The starting design is a 119-residue nanobody that sits against an acidic face of a bacterial acyl carrier protein, using all three CDR loops and part of its framework.

Target sequence: MTTLETVASVLSDNLDIDADSVTEDATFESLGVDSLDMVELICDLEERCDIEFGEPEGLSTVGQLVSYIDSLK

Starting nanobody: EVQLVESGGGVVQPGGSLRLSCAASGSSISELKMYWYRQAAGIERELIATIRRSGGTVFVDSVKGRFTISRDNSENTMYLQMNSLRAEDTGLYYCAAQEIYHGYVTWYWGQGTLVTVSS

This is the structural model for those sequences.
């Protein structure tokens, strides 16, 4: 699965977000993702991708998150 | 238009329990992502709990294990059950809701209900 597909899967499965709405240009705000959701999303992605996020900043869009994850692999 | 009205606030001793209500009108609560926020004096309002349309819940660490959210669709009301209350839980508690349509989000807010935890 691509990183985008993995992110979309976590958003859909765990956070009740329509997977069809998850595009690289979509902002987390536009998807209804709150600050508590972001904490859960990060934890789930760390587990699924076997990575450690550190303290990312400036992640406003799905595409930015995908790029960040790919930089850690 | 969604309207939210909180109730159930009051004065309670440390270690006590309180149940807050958030009665909704204008939409079914099953169609809404809903929230509890709190605001202590001199501090910005903080998000403490979320309930998703699916019913999934998430809480800030400071209240995990002590607070729970439930919904009663027949009363169109969300509840916050607060147990093992502490002095730092004192504040004005707000419920909020959002509607999401094709990438845009609309927010609705209640007026707040005051919770005071003191001996």
């Amino acid at each position: 699965m691509t990183t985008l597909e993995t992110v979309a899967s976590v958003l859909s499965d765990n956070l009740d977000i329509d997977a069809d709405s998850v595009t690289e240009d979509a902002t987390f705000e536009s998807l209804g993702v709150d600050s508590l959701d972001m904490v859960e999303l990060i934890c789930d992605l760390e587990e699924r991708c076997d990575i450690e996020f550190g303290e990312p900043e400036g992640l406003s869009t799905v595409g930015q998150l995908v790029s960040y994850i790919d930089s850690l692999k | 238009e969604v309207q939210l009205v909180e109730s159930g606030g009051g004065v309670v001793q440390p270690g006590g329990s309180l149940r807050l209500s958030c009665a909704a009108s204008g939409s079914s609560i099953s169609e809404l992502k809903m929230y509890w926020y709190r605001q202590a004096a001199g501090i910005e309002r903080e998000l403490i709990a979320t309930i998703r349309r699916s019913g999934g819940t998430v809480f800030v660490d400071s209240v995990k294990g002590r607070f729970t959210i439930s919904r009663d669709n027949s009363e169109n009301t969300m509840y916050l059950q607060m147990n093992s209350l502490r002095a730092e839980d004192t504040g004005l508690y707000y419920c909020a809701a959002q509607e999401i349509y094709h990438g845009y989000v609309t927010w609705y807010w209640g007026q707040g209900t005051l919770v005071t935890v003191s001996s």

All structures, and the effect of every swap, are inferred by computation rather than measured. Numbering runs sequentially along each chain and follows no antibody scheme.

In the binder's CDR1, K33 forms salt bridges with target D34 and D37 and a hydrogen bond to the backbone of target G32, while Y35 rests against target D34. In CDR2, R52 pairs with target D37 and E40 and lies along target L15 and D16. Binder T50 hydrogen-bonds to target D34, and binder S54 makes a backbone hydrogen bond with target D16. Binder V58 and framework L47 meet target L36. In CDR3, I100 and V105 touch target G32 and S30, respectively. The best design so far serves as the parent of each variant.

The first variant combines Y35K, R52N and V58T, replacing the ring against target D34, the arginine paired with target D37 and E40, and the valine on target L36. It ranks far worse than the parent and has no reliable predicted pose. Loss of the arginine's salt bridges is a plausible cause, but the three swaps cannot be separated.

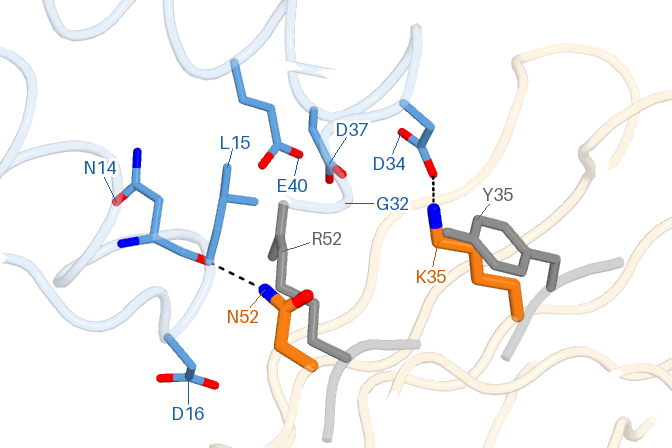
R52N and Y35K near target D34, D37 and E40, with old side chains gray, new ones orange and target residues blue. Each close-up shows one of several predicted models, with close polar atoms joined by dashes; the text goes by what most predictions agree on, which may be fewer bonds.

R52K alone changes the side chain that spans target L15, D16, D37 and E40. The swap is computed to be strongly unfavorable, and the binder cannot be placed with confidence. Positive charge alone appears insufficient here: lysine lacks the flat, broad end with which arginine can both pack and donate hydrogen bonds.

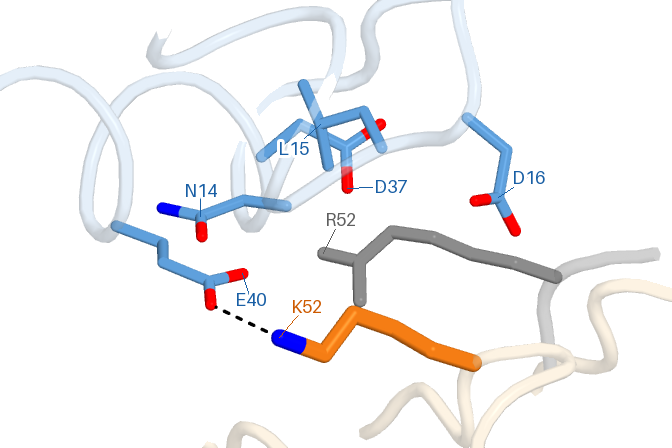
R52K beside target L15, D16, D37 and E40.

K33S shortens the CDR1 lysine that reaches target G32, D34 and D37. This variant ranks much worse, with no dependable pose. Serine is neutral and probably too short to reach the two carboxylates, which would leave them without the lysine's compensating charge.

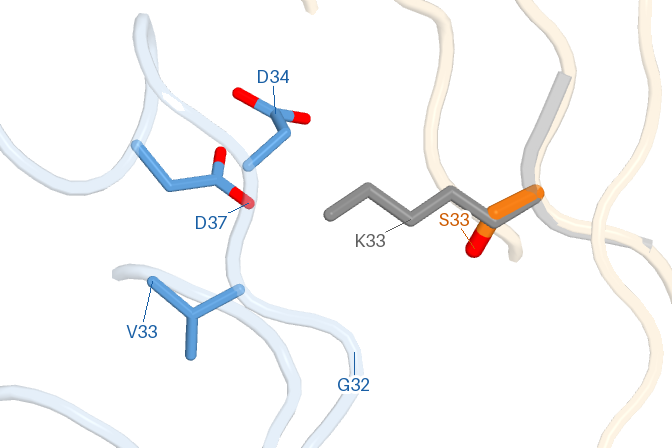
K33S laid onto the parent's pose, with target G32, D34 and D37.

Y35N and F59W together alter the CDR1 tyrosine resting on target D34 and a CDR2 phenylalanine that only grazes target L36. The pair ranks better and becomes the parent. Binder N35 now hydrogen-bonds to target D34, while W59 remains marginal to target L36. Elsewhere, binder R53 gains a hydrogen bond to the backbone of target D16, and binder H102 gains packing and a hydrogen bond with target S21. The added polar contacts may explain the gain, though neither swap can be credited alone.

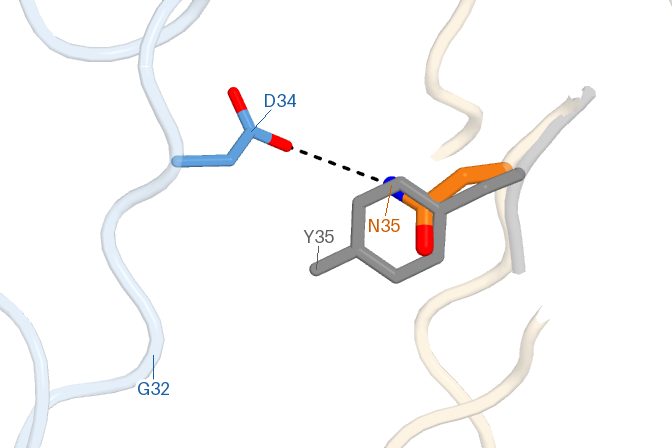
Y35N beside target G32 and D34.

The next variant joins K33S to I100Y and H102E in CDR3. In the parent, the lysine bridges target D34 and D37, I100 skims target L31 and G32, and H102 contacts target D20 and S21. The combination is computed to be highly unfavorable and yields no trustworthy pose. K33S could account for this by itself, so little can be concluded about the CDR3 swaps.

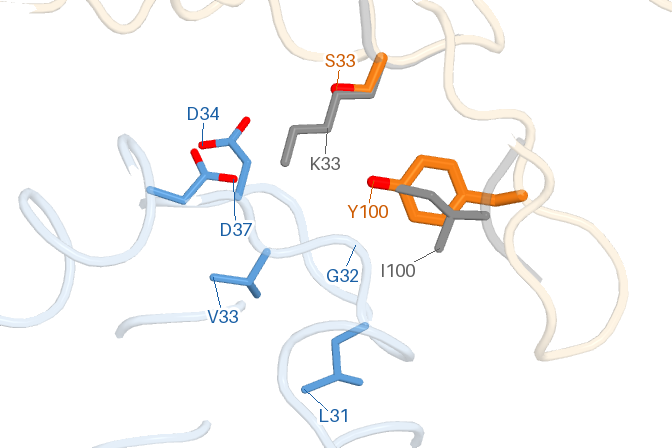
I100Y and K33S laid onto the parent's pose, near target L31, G32, D34 and D37.

K33S is then paired with S54D, changing both the partner of target D34 and D37 and the CDR2 serine that lies against target D16. The result ranks far below the parent, and its placement is uncertain. Removing a positive charge while adding a negative one probably suits this acidic surface poorly.

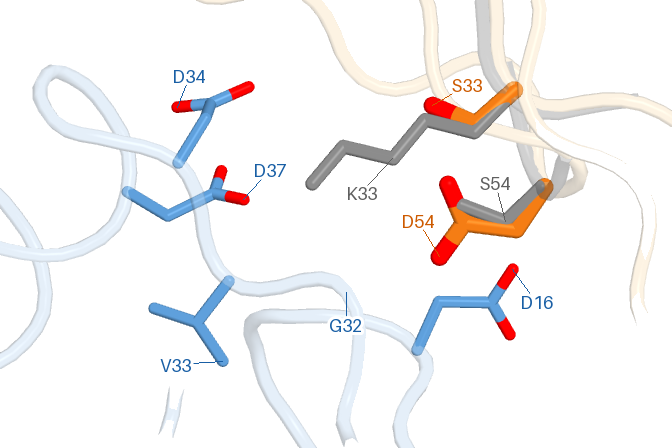
K33S and S54D laid onto the parent's pose, with target D16, D34 and D37.

T50Y, S54H and G103F put rings at three small residues: T50 hydrogen-bonds to target D34, S54 contacts target D16, and G103 in CDR3 brushes target S30. Together they are computed to be very unfavorable, with no well-defined complex. Crowding is one possibility, since a tyrosine may not fit where threonine approaches target D34.

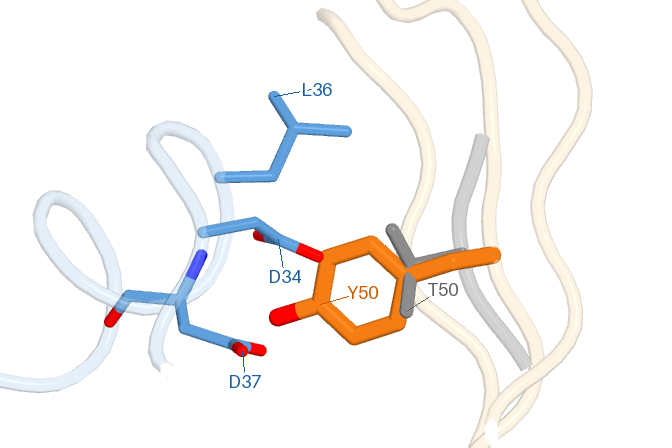
T50Y laid onto the parent's pose, near target D34, L36 and D37.

T50E and S54Y replace the same CDR2 partners of target D34 and D16. This variant also ranks far worse. No reliable contacts can be read from it, but in the parent's arrangement the glutamate would sit close to target D34, where like charges should repel.

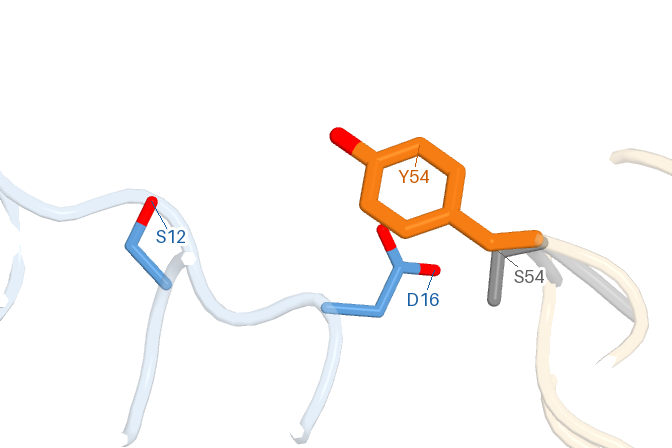
S54Y laid onto the parent's pose, beside target S12 and D16.

Another variant carries K33S, S54D and Y104V. The first two positions engage target D34, D37 and D16, whereas Y104 in CDR3 scarcely reaches target S30. The set is computed to be strongly unfavorable and lacks a credible pose. It resembles the variant with K33S and S54D alone, so the smaller side chain at binder position 104 offers no evident rescue.

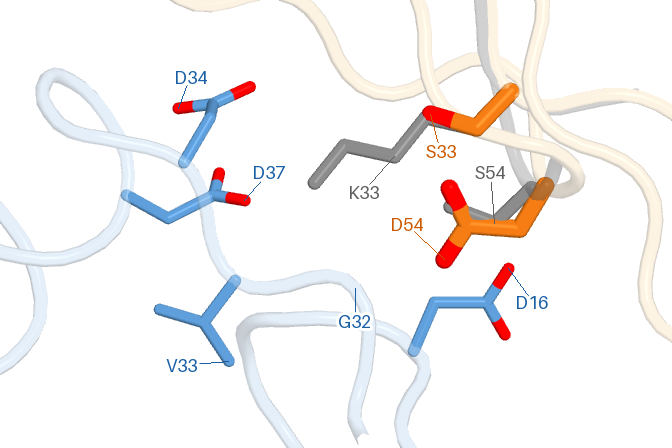
K33S and S54D overlaid on the parent's pose, near target D16, G32, D34 and D37.

S54V and I100T exchange the serine on target D16 and the isoleucine at the edge of target L31 and G32. The variant ranks worse. V54 still touches target D16 but without the backbone hydrogen bond, and T100 has no stable contact. Binder R52 and R53 also lose contacts with target D16, and H102 loses its hydrogen bond to target S21. New contacts from binder Q98 and V105 to target G32 apparently fail to offset the looser hold around target D16.

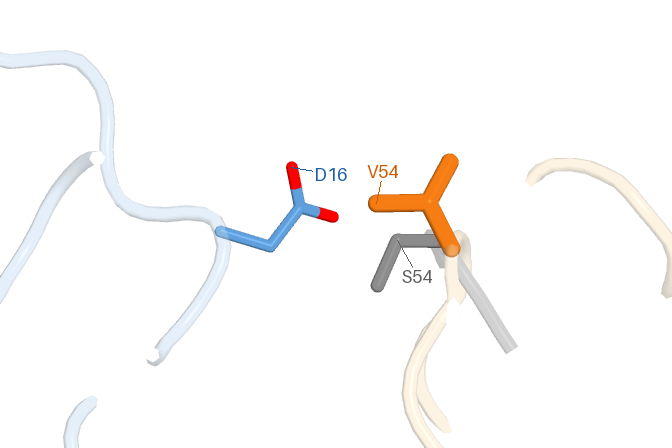
S54V beside target D16.

G56R places a long cationic side chain at a CDR2 glycine that has no consistent contact with the target. The swap is computed to be unfavorable. R56 forms a salt bridge with target E40, but binder R52 gives up its own bridge to that residue and its packing on target D16. In this parent the two arginines seem to compete for one carboxylate, so the new contact displaces an existing one.

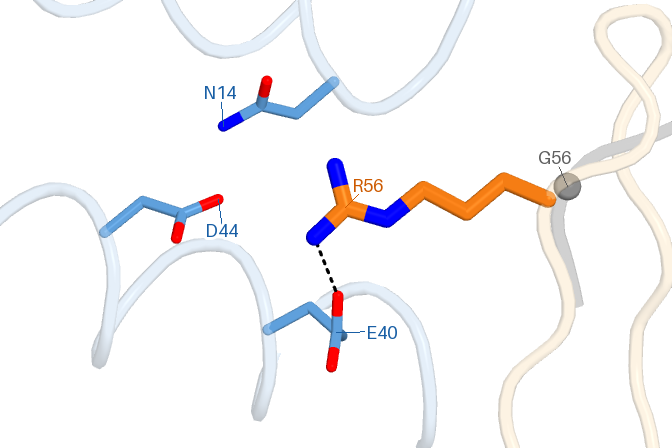
G56R with target N14, E40 and D44.

V58H replaces the CDR2 valine that leans on target L36. It ranks worse than the parent. H58 leans on the same leucine, so the contacts do not explain the result, although a polar ring may be a poorer match for an aliphatic neighbor.

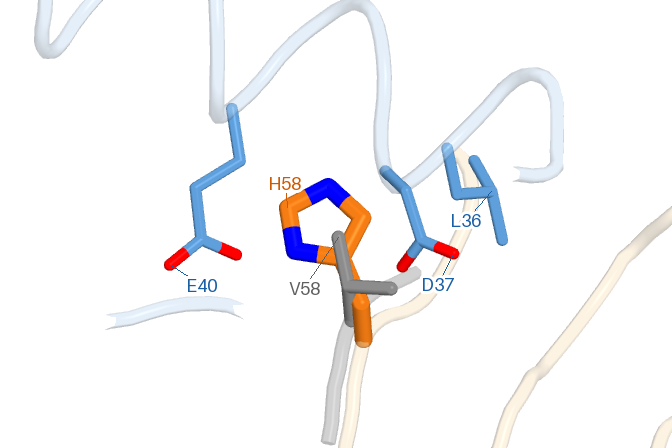
V58H near target L36, D37 and E40.

K33V, N35S and T50L change three binder side chains that all make polar contacts with target D34. The variant ranks far worse, and no pose emerges with confidence. Putting hydrocarbon in place of the lysine and threonine probably deprives the aspartate of partners, and target D37 would lose its bridge to the lysine as well.

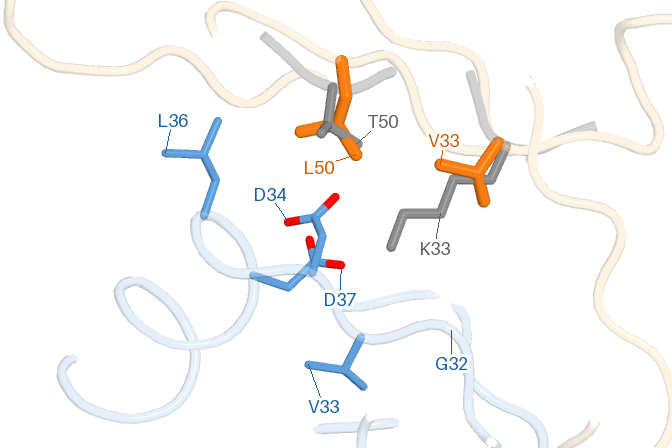
K33V and T50L laid onto the parent's pose, with target D34, L36 and D37.

W59I substitutes a smaller, branched side chain for the CDR2 tryptophan that only grazes target L36. The swap is computed to be favorable and is carried forward. I59 itself hardly touches the leucine, but the neighboring framework residue V60 now packs against it. The benefit may therefore be indirect, with the loss of bulk letting this stretch of the binder settle closer to target L36.

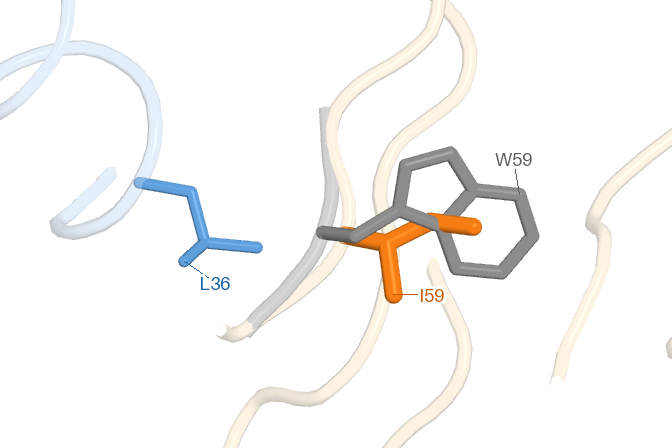
W59I beside target L36.

On this parent, K33A, Y101I and H102N replace the lysine paired with target D34 and D37, a CDR3 tyrosine that brushes target S30, and the histidine on target S21. The variant ranks much worse and cannot be reliably positioned. Alanine, like serine and valine, cannot form the lysine's salt bridges, which is the simplest explanation, though the CDR3 swaps may contribute.

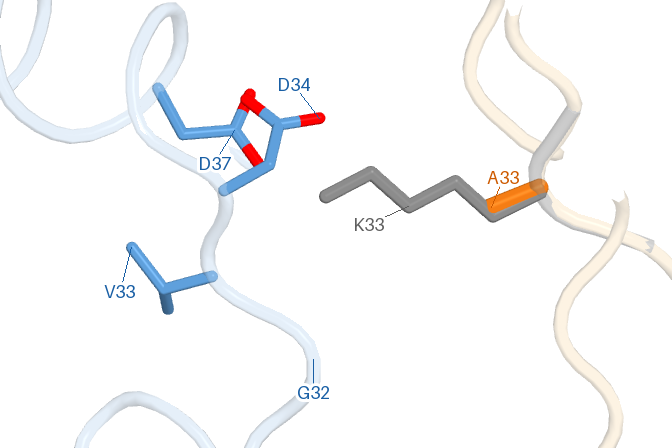
K33A laid onto the parent's pose, near target G32, D34 and D37.

N35G, Y101R and V105Y alter the asparagine bonded to target D34 and two CDR3 residues by target S30, which Y101 skims and V105 rests against. The computed effect is strongly unfavorable, leaving the pose in doubt. A gap at binder position 35 or extra bulk at 105 could be responsible, but no swap is isolated.

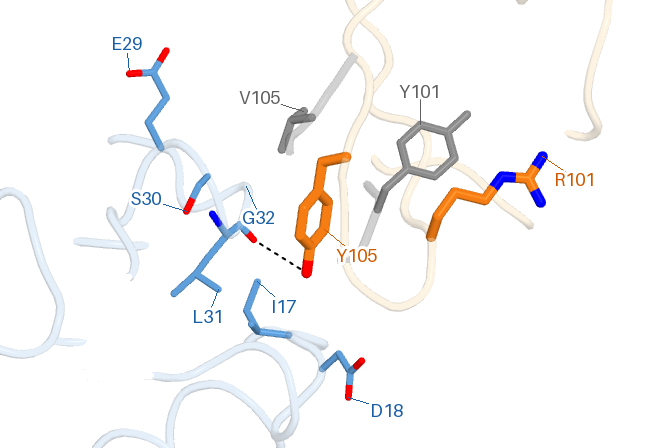
V105Y and Y101R near target D18, E29, S30 and G32.

N35Y, R52Y and G56R are also combined. In the parent, N35 hydrogen-bonds to target D34, R52 bridges target D37 and E40, and G56 makes no lasting contact. This variant ranks better and becomes the parent, with the binder in a shifted pose. Y52 retains the packing on target L15 and D16 and hydrogen-bonds to target D37, while R56 forms salt bridges with target E40 and D44. Y35 only grazes target D34, and binder K33 and T50 lose their bonds to that residue. K33 trades its backbone partner from target G32 to L15 and, like binder R53, now packs on target D16. Because G56R ranks worse alongside R52, a reasonable inference is that tyrosine takes over the packing role and leaves target E40 free for R56. The individual contributions remain unresolved.

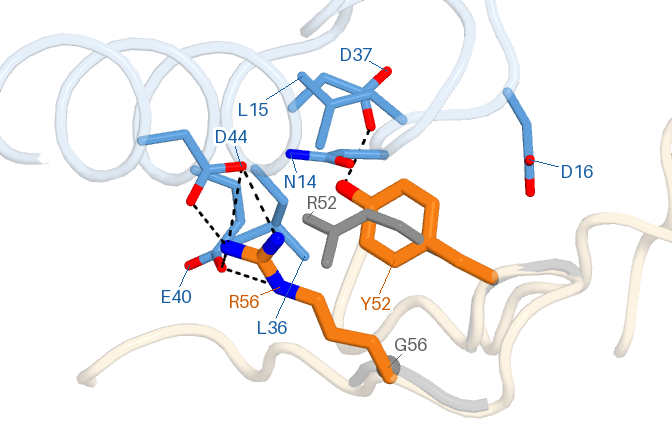
R52Y and G56R, with the old binder laid onto the new pose, near target L15, D16, D37, E40 and D44.

This last variant is the best of the series. It ranks far better than the start, and its predicted interface is moderately confident. With binder position 35 back at tyrosine, the net swaps are R52Y, G56R and F59I.

Final nanobody: EVQLVESGGGVVQPGGSLRLSCAASGSSISELKMYWYRQAAGIERELIATIYRSGRTVIVDSVKGRFTISRDNSENTMYLQMNSLRAEDTGLYYCAAQEIYHGYVTWYWGQGTLVTVSS

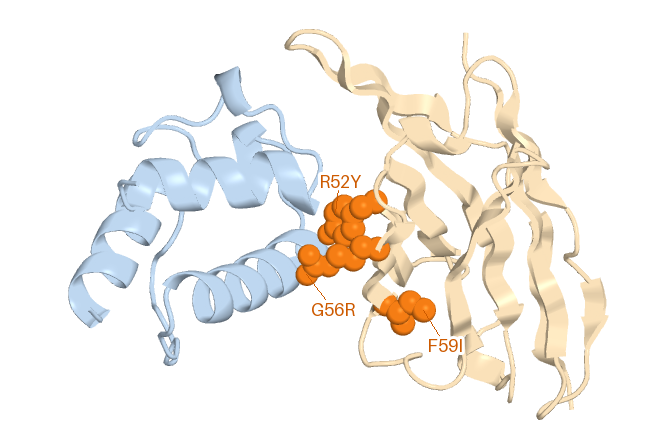
The final complex, with the target pale blue, the binder pale orange and side chains that differ from the start as orange spheres.

The predictions favor a binder that gives the target's acidic groups well-spaced cationic partners: K33 for target D37, R53 for target D16, and R56 for the helical target residues E40 and D44. Binder position 52 appears to need a flat side chain that can both lie on target L15 and D16 and bond to target D37, either arginine or, in the company of R56, tyrosine. Target L36 is best met by aliphatic residues, here binder L47, V58 and V60, with isoleucine preferred over tryptophan at 59.

The predictions disfavor losing binder K33, using lysine at 52 or histidine at 58, and placing arginines at both 52 and 56. Larger or acidic replacements for binder T50 and S54 also rank worse, although that evidence comes only from combined swaps.